Scientist: What is the target?

Colleague: A putative pterin-4-alpha-carbinolamine dehydratase from Verrucomicrobiota, possibly just one domain of the protein.

Scientist: And the site?

Colleague: Mainly two helical stretches, one at the end of the chain, along with nearby loop residues.

Scientist: The target sequence is MACLAPITNGMIDSMTNTDAVSPSELAGFLETCSGWSQKESEICRTFQFQTFLKAIDFVQAVARVAEEAGHHPDISVHYNKVTLSLMTHSKGCLTTADFEVARRLNELVS

Our starting binder is a nanobody with the sequence QVQLVETGGGLVQPGGSLRLSCTASGFTLIIYKETWYRQAPGKQRELVAVINIFLGTINYTDSVRGRFTISRDNTKNMVYLQMNSLKPEDTAVYYCNVNNSDSWGQGTQVTVSS

The two are predicted to dock like this:
């Protein structure tokens, strides 16, 4: 199900999920929430650490945030790099929940 | 339950120095961020200094940069704020915090007066 199916004009959109973020909301998020970028229907950020153990510690903190929010990123660990990817899988699109979690994840490194 | 205890405050003359300490206990999570805040009477609580352990970064508010130094002792789980060249405008209650938690200690009073 394509939640971000094109909402490119003012037409009543019978295919639009009302929970989906708009293109302007996504653009505003990407301007204000550092390090995140869009990949297809997801937002992603790669974090790099001095050591593998620091990366693993970070993953544990990410897990805590995700559990508290009830909303979980995909987590990929490659040595000292951690890539987090967010979307709302139950909706097939980005929602404000993805943005809220991303902001909390940025607080871990700010 | 998290408990934070700030110590080391006191009355000091302008230009003097103080070293604040923060002890955190009851913490079951990895500590990754340690922060000092201060609040002067009638003002909002403001950030003073932060250590982010994940990135190994340290930041200061502009008014204290070059005068204050945040540091930590990993073996004792303690964080410090060395305050040099103190000014009357540094007068405030100083609080530490870990991981941006909602838990706060009572703070430690710093008074800079001649």
């Amino acid at each position: 199900m394509a939640c971000l199916a094109p909402i490119t004009n003012g037409m009543i959109d019978s295919m639009t999920n009302t929970d989906a973020v708009s293109p302007s909301e996504l653009a505003g998020f990407l301007e204000t929430c550092s390090g995140w970028s869009q990949k297809e229907s997801e937002i992603c950020r790669t974090f790099q650490f001095q050591t593998f153990l620091k990366a693993i510690d970070f993953v544990q903190a990410v897990a805590r945030v995700a559990e508290e929010a009830g909303h979980h990123p995909d987590i990929s660990v490659h040595y000292n790099k951690v890539t987090l990817s967010l979307m709302t899988h139950s909706k097939g699109c980005l929602t404000t929940a993805d943005f809220e979690v991303a902001r909390r994840l940025n607080e871990l490194v700010s | 339950q998290v408990q934070l205890v700030e110590t080391g405050g006191g009355l000091v003359q302008p230009g003097g120095s103080l070293r604040l300490s923060c002890t955190a206990s009851g913490f079951t999570l990895i500590i990754y961020k340690e922060t000092w805040y201060r609040q002067a009477p009638g003002k909002q609580r403001e950030l003073v200094a932060v250590i982010n352990i994940f990135l190994g970064t340290i930041n200061y508010t502009d008014s204290v940069r070059g005068r204050f130094t945040i540091s930590r002792d990993n073996t004792k789980n303690m964080v410090y704020l060395q305050m040099n060249s103190l000014k009357p405008e540094d007068t405030a209650v100083y609080y530490c915090n870990v991981n941006n938690s909602d838990s706060w200690g009572q703070g430690t009073q710093v008074t800079v007066s001649s």

What is the evidence for each edit's effect?

Colleague: Every structure and outcome comes from a computed model of the interface, with nothing measured. Numbering is sequential along each chain, with no antibody scheme.

Scientist: How does the starting binder sit?

Colleague: In its CDR1 loop, L29 lies against target R64, I30 against D57 and Q60, and Y32 against L108. Binder K33 forms a salt bridge with E107 and hydrogen bonds to its backbone and to S110. In CDR2, N52 bonds to the target's backbone at L108 and S110, L55 touches V109, and F54 sits among F49, D57, F58, A61 and L108. This design is our first reference, and any variant that beats the reference replaces it.

Scientist: Would L to V at binder position 55 bind better or worse than the reference?

Colleague: Better, by prediction. Both side chains rest on target V109, so the contacts don't explain the gain, though the shorter valine may fit this pose more comfortably. V55 carries forward.

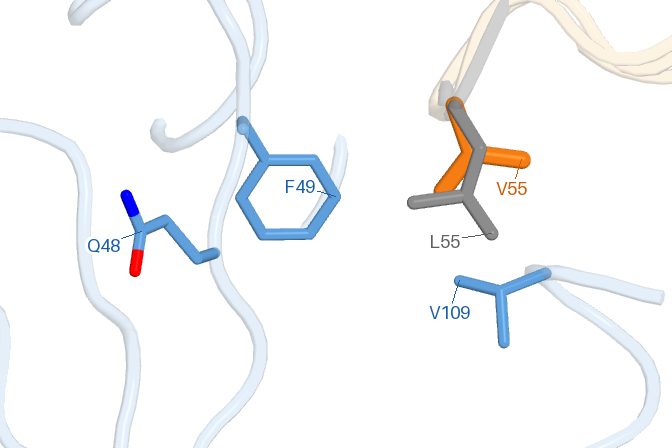
L to V at position 55 beside Q48, F49 and V109, with the old side chain gray, the new one orange and target residues blue. The close-ups each come from a single predicted structure, whose polar contacts are dashed; the text follows the consensus of the predictions, so the two can differ.

Scientist: Rate I to D at position 30 as positive, negative or null for affinity.

Colleague: Negative, the model suggests. Isoleucine lies against target D57 and Q60, while aspartate finds no lasting partner. It offers less nonpolar surface, and its charge may be repelled by D57. I30 stays.

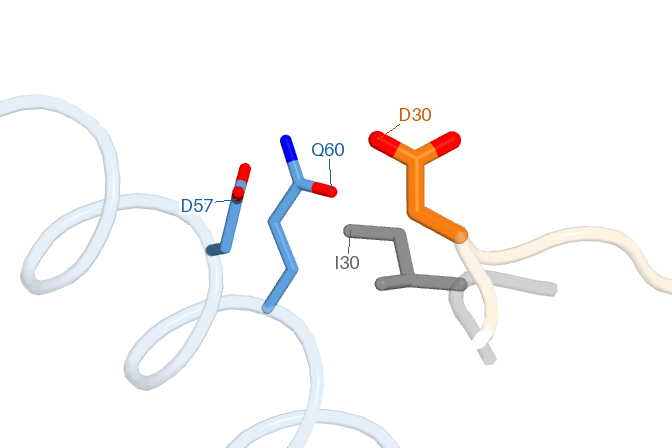
I to D at position 30, with target D57 and Q60.

Scientist: Would N to R at position 52 help or hurt the interaction?

Colleague: It is predicted to help. Asparagine bonds to the backbone of target L108 and S110 and touches V109 and S110, whereas arginine keeps only the S110 backbone bond. The pose also shifts: binder I30 leaves D57 and Q60 for A61, R64 and L108, and binder L29 loses its packing against R64. The gain may come from this more hydrophobic seat for I30, or from placing a positive charge near the target's C-terminus. R52 joins the reference.

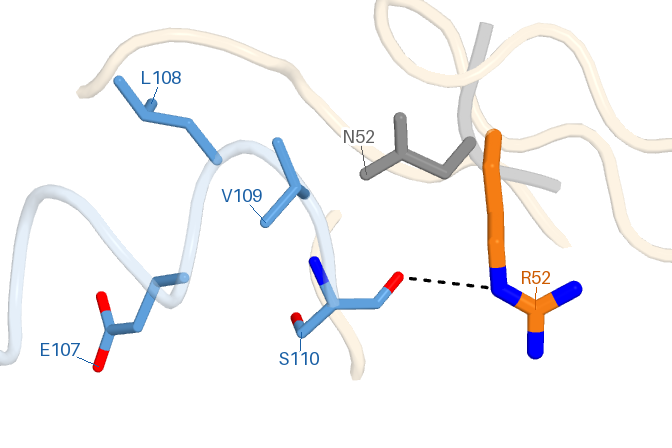
N to R at position 52, with target E107, L108, V109 and S110.

Scientist: Take I to L at position 30, Y to L at 32, V to A at 55 and G to P at 56. Do they bring about stronger binding?

Colleague: No, predicted binding weakens sharply, and the model cannot place the binder reliably. In the reference, I30 and Y32 both touch target L108, V55 meets V109 and G56 grazes Q50. These edits alter both loops at once, so none can be singled out, and none is kept.

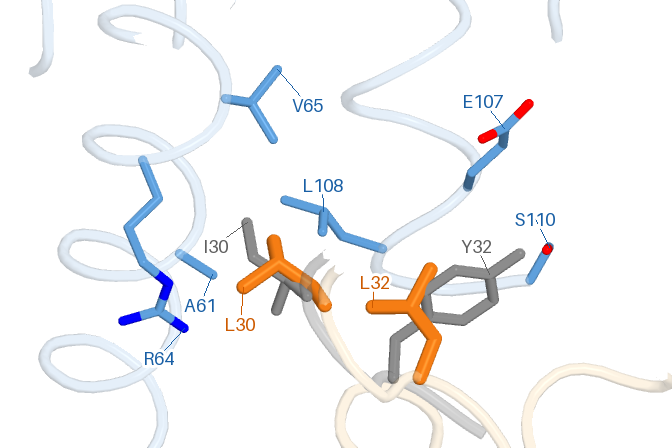
I to L at position 30 and Y to L at 32, with target A61, R64, V65, E107, L108 and S110.

Scientist: Would K to R at position 33 bind better or worse?

Colleague: Neither; the prediction is about the same. In the current pose lysine only brushes target S110, as does arginine, so the swap preserves the charge at a marginal contact. Binder R52 gains some packing against S110, without evident benefit. K33 stays.

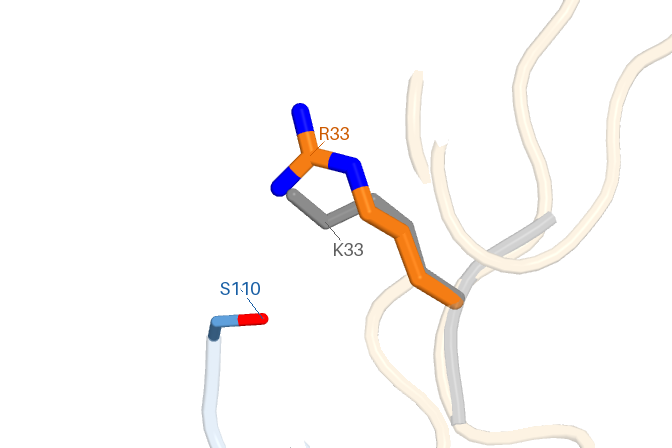
K to R at position 33, with target S110.

Scientist: How would you rate Y to L at position 32 by itself?

Colleague: Strongly negative for predicted affinity. Tyrosine lies against target E107 and L108, and with leucine no dependable pose emerges. Hydrophobicity alone seems unable to replace the ring's broad face. This edit could by itself account for the four-edit variant's loss, though that doesn't clear the other three. Y32 stays.

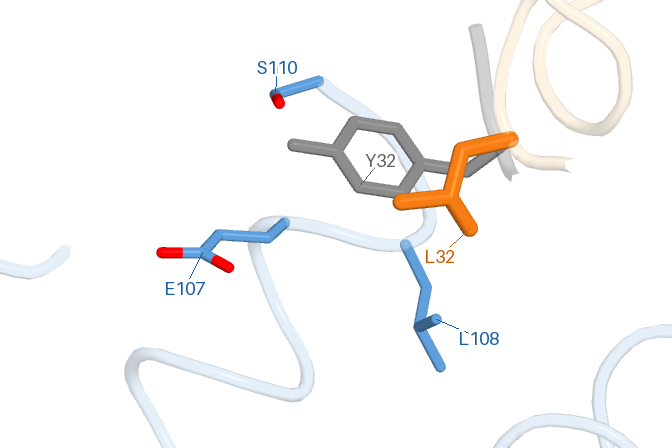
Y to L at position 32, with target E107, L108 and S110.

Scientist: Would I to Y at position 30 help or hurt?

Colleague: Hurt, according to the model. Tyrosine keeps isoleucine's contacts with target A61, R64 and L108 and adds V65. Binder K33 also gains a hydrogen bond to S110, and binder F54 reaches F49. The added contacts don't explain a loss, but perhaps the ring fits awkwardly where a compact side chain sits well. We keep I30.

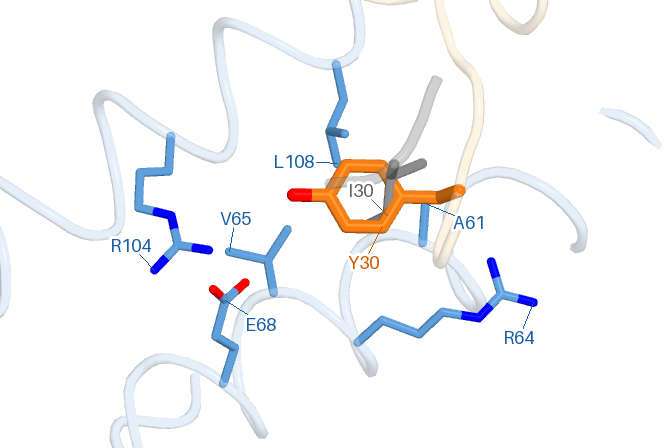
I to Y at position 30, with target A61, R64, V65, E68, R104 and L108.

Scientist: Does G to F at position 56 strengthen binding?

Colleague: No, computed binding is far weaker. Glycine just skims target Q50, while phenylalanine lies against K54. That contact may come at the cost of crowding, or CDR2 may need a backbone shape that glycine adopts more easily. G56 stays.

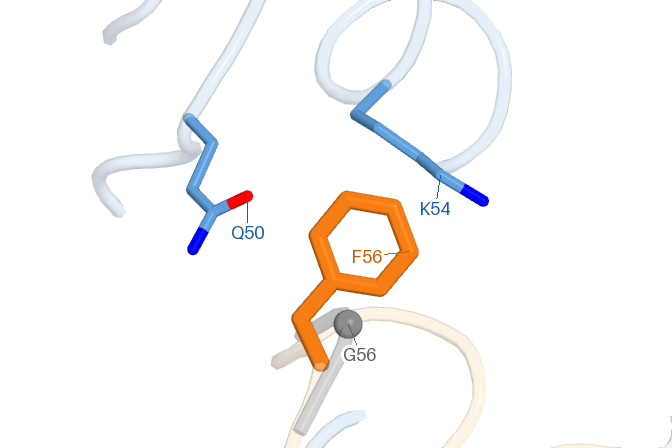
G to F at position 56, with target Q50 and K54.

Scientist: Would Y to V at position 32 bind better or worse?

Colleague: Much worse than the reference, by prediction. Valine still touches target L108 but loses E107. Together with the leucine result, this suggests that a small aliphatic side chain cannot cover enough of this helix end. The variant is dropped.

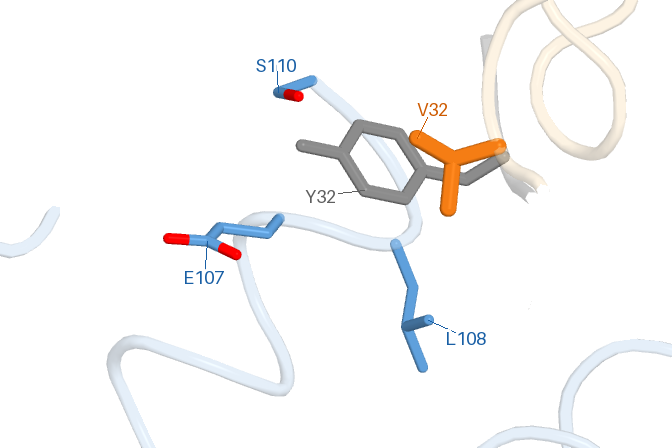
Y to V at position 32, with target E107, L108 and S110.

Scientist: Is F to L at position 54 positive, negative or null?

Colleague: Negative, most likely, for modelled affinity. Phenylalanine spans target D57, F58, A61 and L108. Leucine keeps the first two and picks up F49, but loses A61 and L108. The effect spreads: binder I30 trades R64 and L108 for Q60, and binder Y32 loses E107. New contacts from binder R52 to S110 and V55 to F49 apparently don't compensate. The ring may help seat both loops, and it stays.

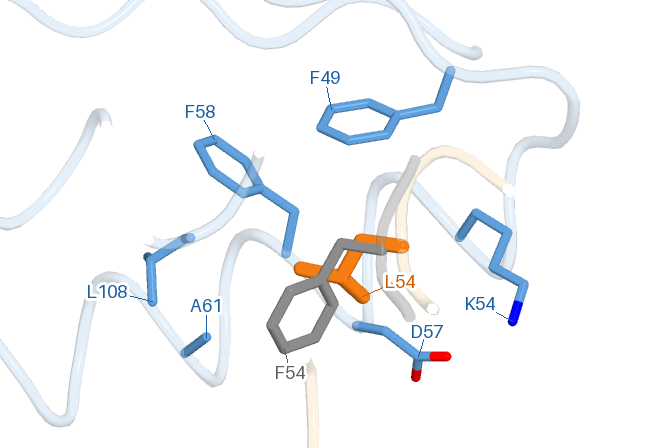
F to L at position 54, with target F49, K54, D57, F58, A61 and L108.

Scientist: Would T to V at position 28, Y to N at 32, K to N at 33 and F to Y at 54 together help or hurt?

Colleague: They are predicted to hurt badly, leaving no trustworthy pose. In the reference, T28 and K33 only graze target E68 and S110 respectively, while Y32 and F54 both press on L108. Given the earlier edits at 32, losing that ring is a plausible cause, but this variant doesn't isolate it. All four are discarded.

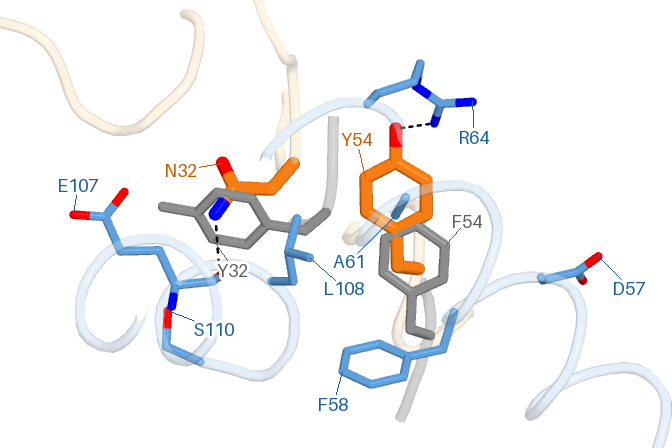
F to Y at position 54 and Y to N at 32, with target D57, F58, A61, R64, E107, L108 and S110.

Scientist: Does F to I at position 54 give stronger binding?

Colleague: No, modelled binding weakens. Isoleucine holds target F58 and L108 but gives up D57 and A61. Like leucine, it covers only part of what phenylalanine does, which suggests that size and flat shape matter here. F54 remains.

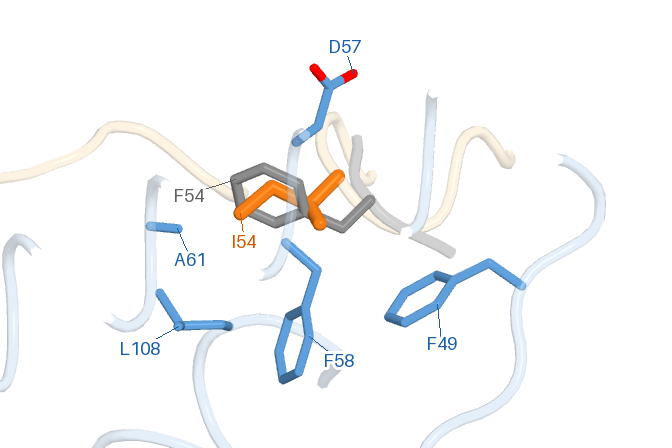
F to I at position 54, with target F49, D57, F58, A61 and L108.

Scientist: Consider L to D at position 29, Y to D at 32, I to T at 53 and G to E at 56. Better or worse?

Colleague: Far worse in the prediction, with no reliable placement of the binder. In the reference, L29 and G56 make only glancing contact, Y32 covers target E107 and L108, and I53 has a backbone hydrogen bond with target K54. The variant brings three negative charges toward a surface containing D57 and E107, and alters two positions already seen to be sensitive. Any of that could contribute. The reference stands.

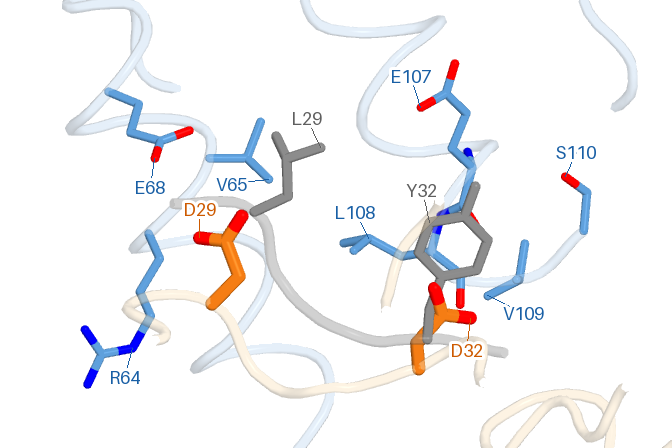
Y to D at position 32 and L to D at 29, with target R64, V65, E68, E107, L108, V109 and S110.

Scientist: Rate F to Y at position 54 on its own.

Colleague: Null, most likely, for predicted affinity. Tyrosine meets the same target residues: D57, F58, A61 and L108. The ring seems to be what counts, with the hydroxyl tolerated. That also makes it an unlikely sole cause of the loss in the earlier variant containing it. With no gain, F54 stays.

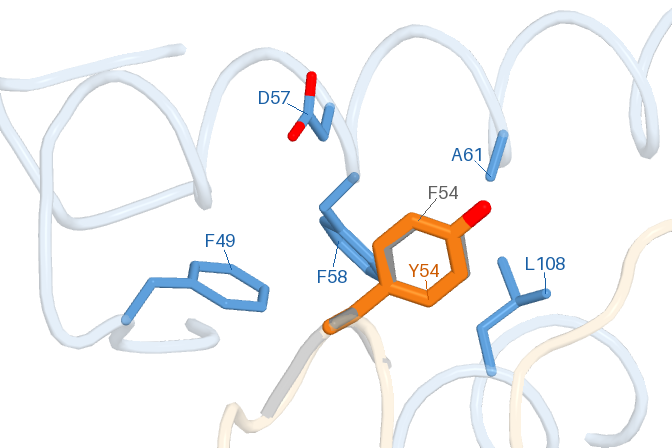
F to Y at position 54, with target F49, D57, F58, A61 and L108.

Scientist: Would Y to R at position 32 help or hurt?

Colleague: It is expected to hurt, though less than leucine or valine. Arginine preserves the packing against target E107 and L108, and adds hydrogen bonds to the backbone of E107 and to S110, backbone included. Its reach and flat tip may partly mimic tyrosine, but the new bonds apparently don't repay the loss of the rigid ring. Y32 is kept.

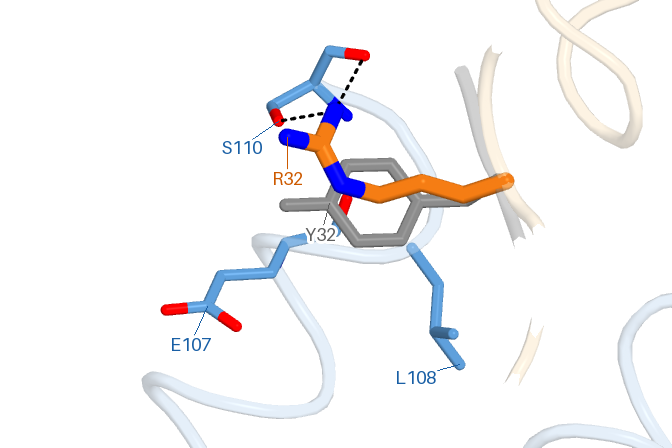
Y to R at position 32, with target E107, L108 and S110.

Scientist: Does I to G at position 30 bring about stronger binding?

Colleague: No, predicted binding falls steeply. With no side chain, the position loses target A61, R64 and L108, and CDR1 may also become more flexible. Binder R52 gains packing against S110, which doesn't rescue it. With aspartate and tyrosine also losing, a medium-sized hydrophobic residue looks best suited, so I30 stays.

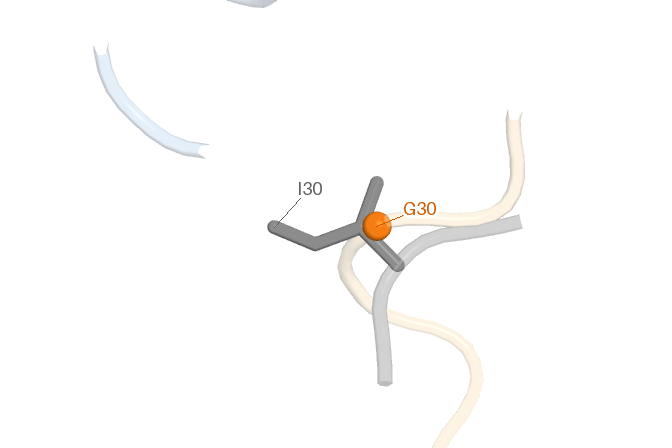
I to G at position 30, with the old binder laid onto the new pose and no target residue close enough to draw.

Scientist: Would L to G at position 29, K to R at 33, V to L at 55 and N to R at 100 together bind better or worse?

Colleague: Better than the reference, by prediction, so all four carry forward. Position 29 gives up only a faint touch on target R64. R33 now bonds to the backbone of S110, which lysine only brushed. L55 keeps valine's contact with V109, reaches F49 and makes a backbone hydrogen bond with Q50. In CDR3, where asparagine had no stable contact, R100 bonds to S110, and binder R52 packs against that residue too.

No single edit can take the credit. R33 alone was neutral, and leucine at 55 lost to valine before the pose shifted, so their value may depend on their surroundings.

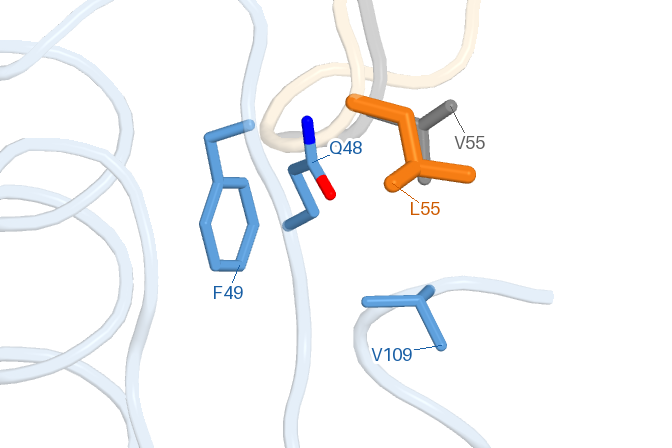
V to L at position 55, with target Q48, F49 and V109.

Scientist: Which design is best overall?

Colleague: That last variant, which has a confidently modelled interface and is predicted to bind far better than the start. It carries G29, R33, R52 and R100, with position 55 back at leucine.

Its sequence is QVQLVETGGGLVQPGGSLRLSCTASGFTGIIYRETWYRQAPGKQRELVAVIRIFLGTINYTDSVRGRFTISRDNTKNMVYLQMNSLKPEDTAVYYCNVNRSDSWGQGTQVTVSS

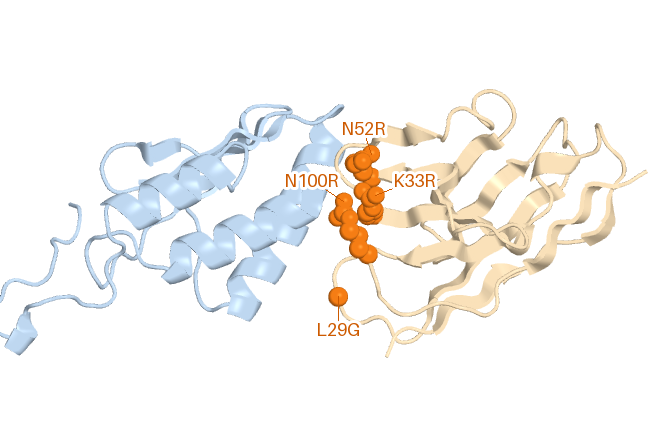
The final complex, with the target pale blue, the binder pale orange and side chains that differ from the start as orange spheres.

Scientist: So what does this target want from a binder?

Colleague: The predictions favor three binder side chains gathered around target L108. Position 30 suits a compact hydrophobe such as isoleucine, which also meets A61 and R64. Position 32 prefers tyrosine, lying across E107 and L108. Position 54 wants an aromatic ring, phenylalanine or tyrosine, reaching D57, F58 and A61.

Around that core, they favor leucine or valine at 55 against target V109, depending on context, and glycine at 56. The best design also keeps the backbone bond between binder I53 and target K54, and clusters arginines 33, 52 and 100 around S110, though only R52 shows a gain alone. S110 ends the modelled chain, so that attraction might differ if the natural protein continues.

The predictions argue against aliphatic replacements for either ring, glycine, aspartate or tyrosine at 30, and bulk at 56. They also caution against judging by added contacts, since several variants gain them and are still predicted to bind less well.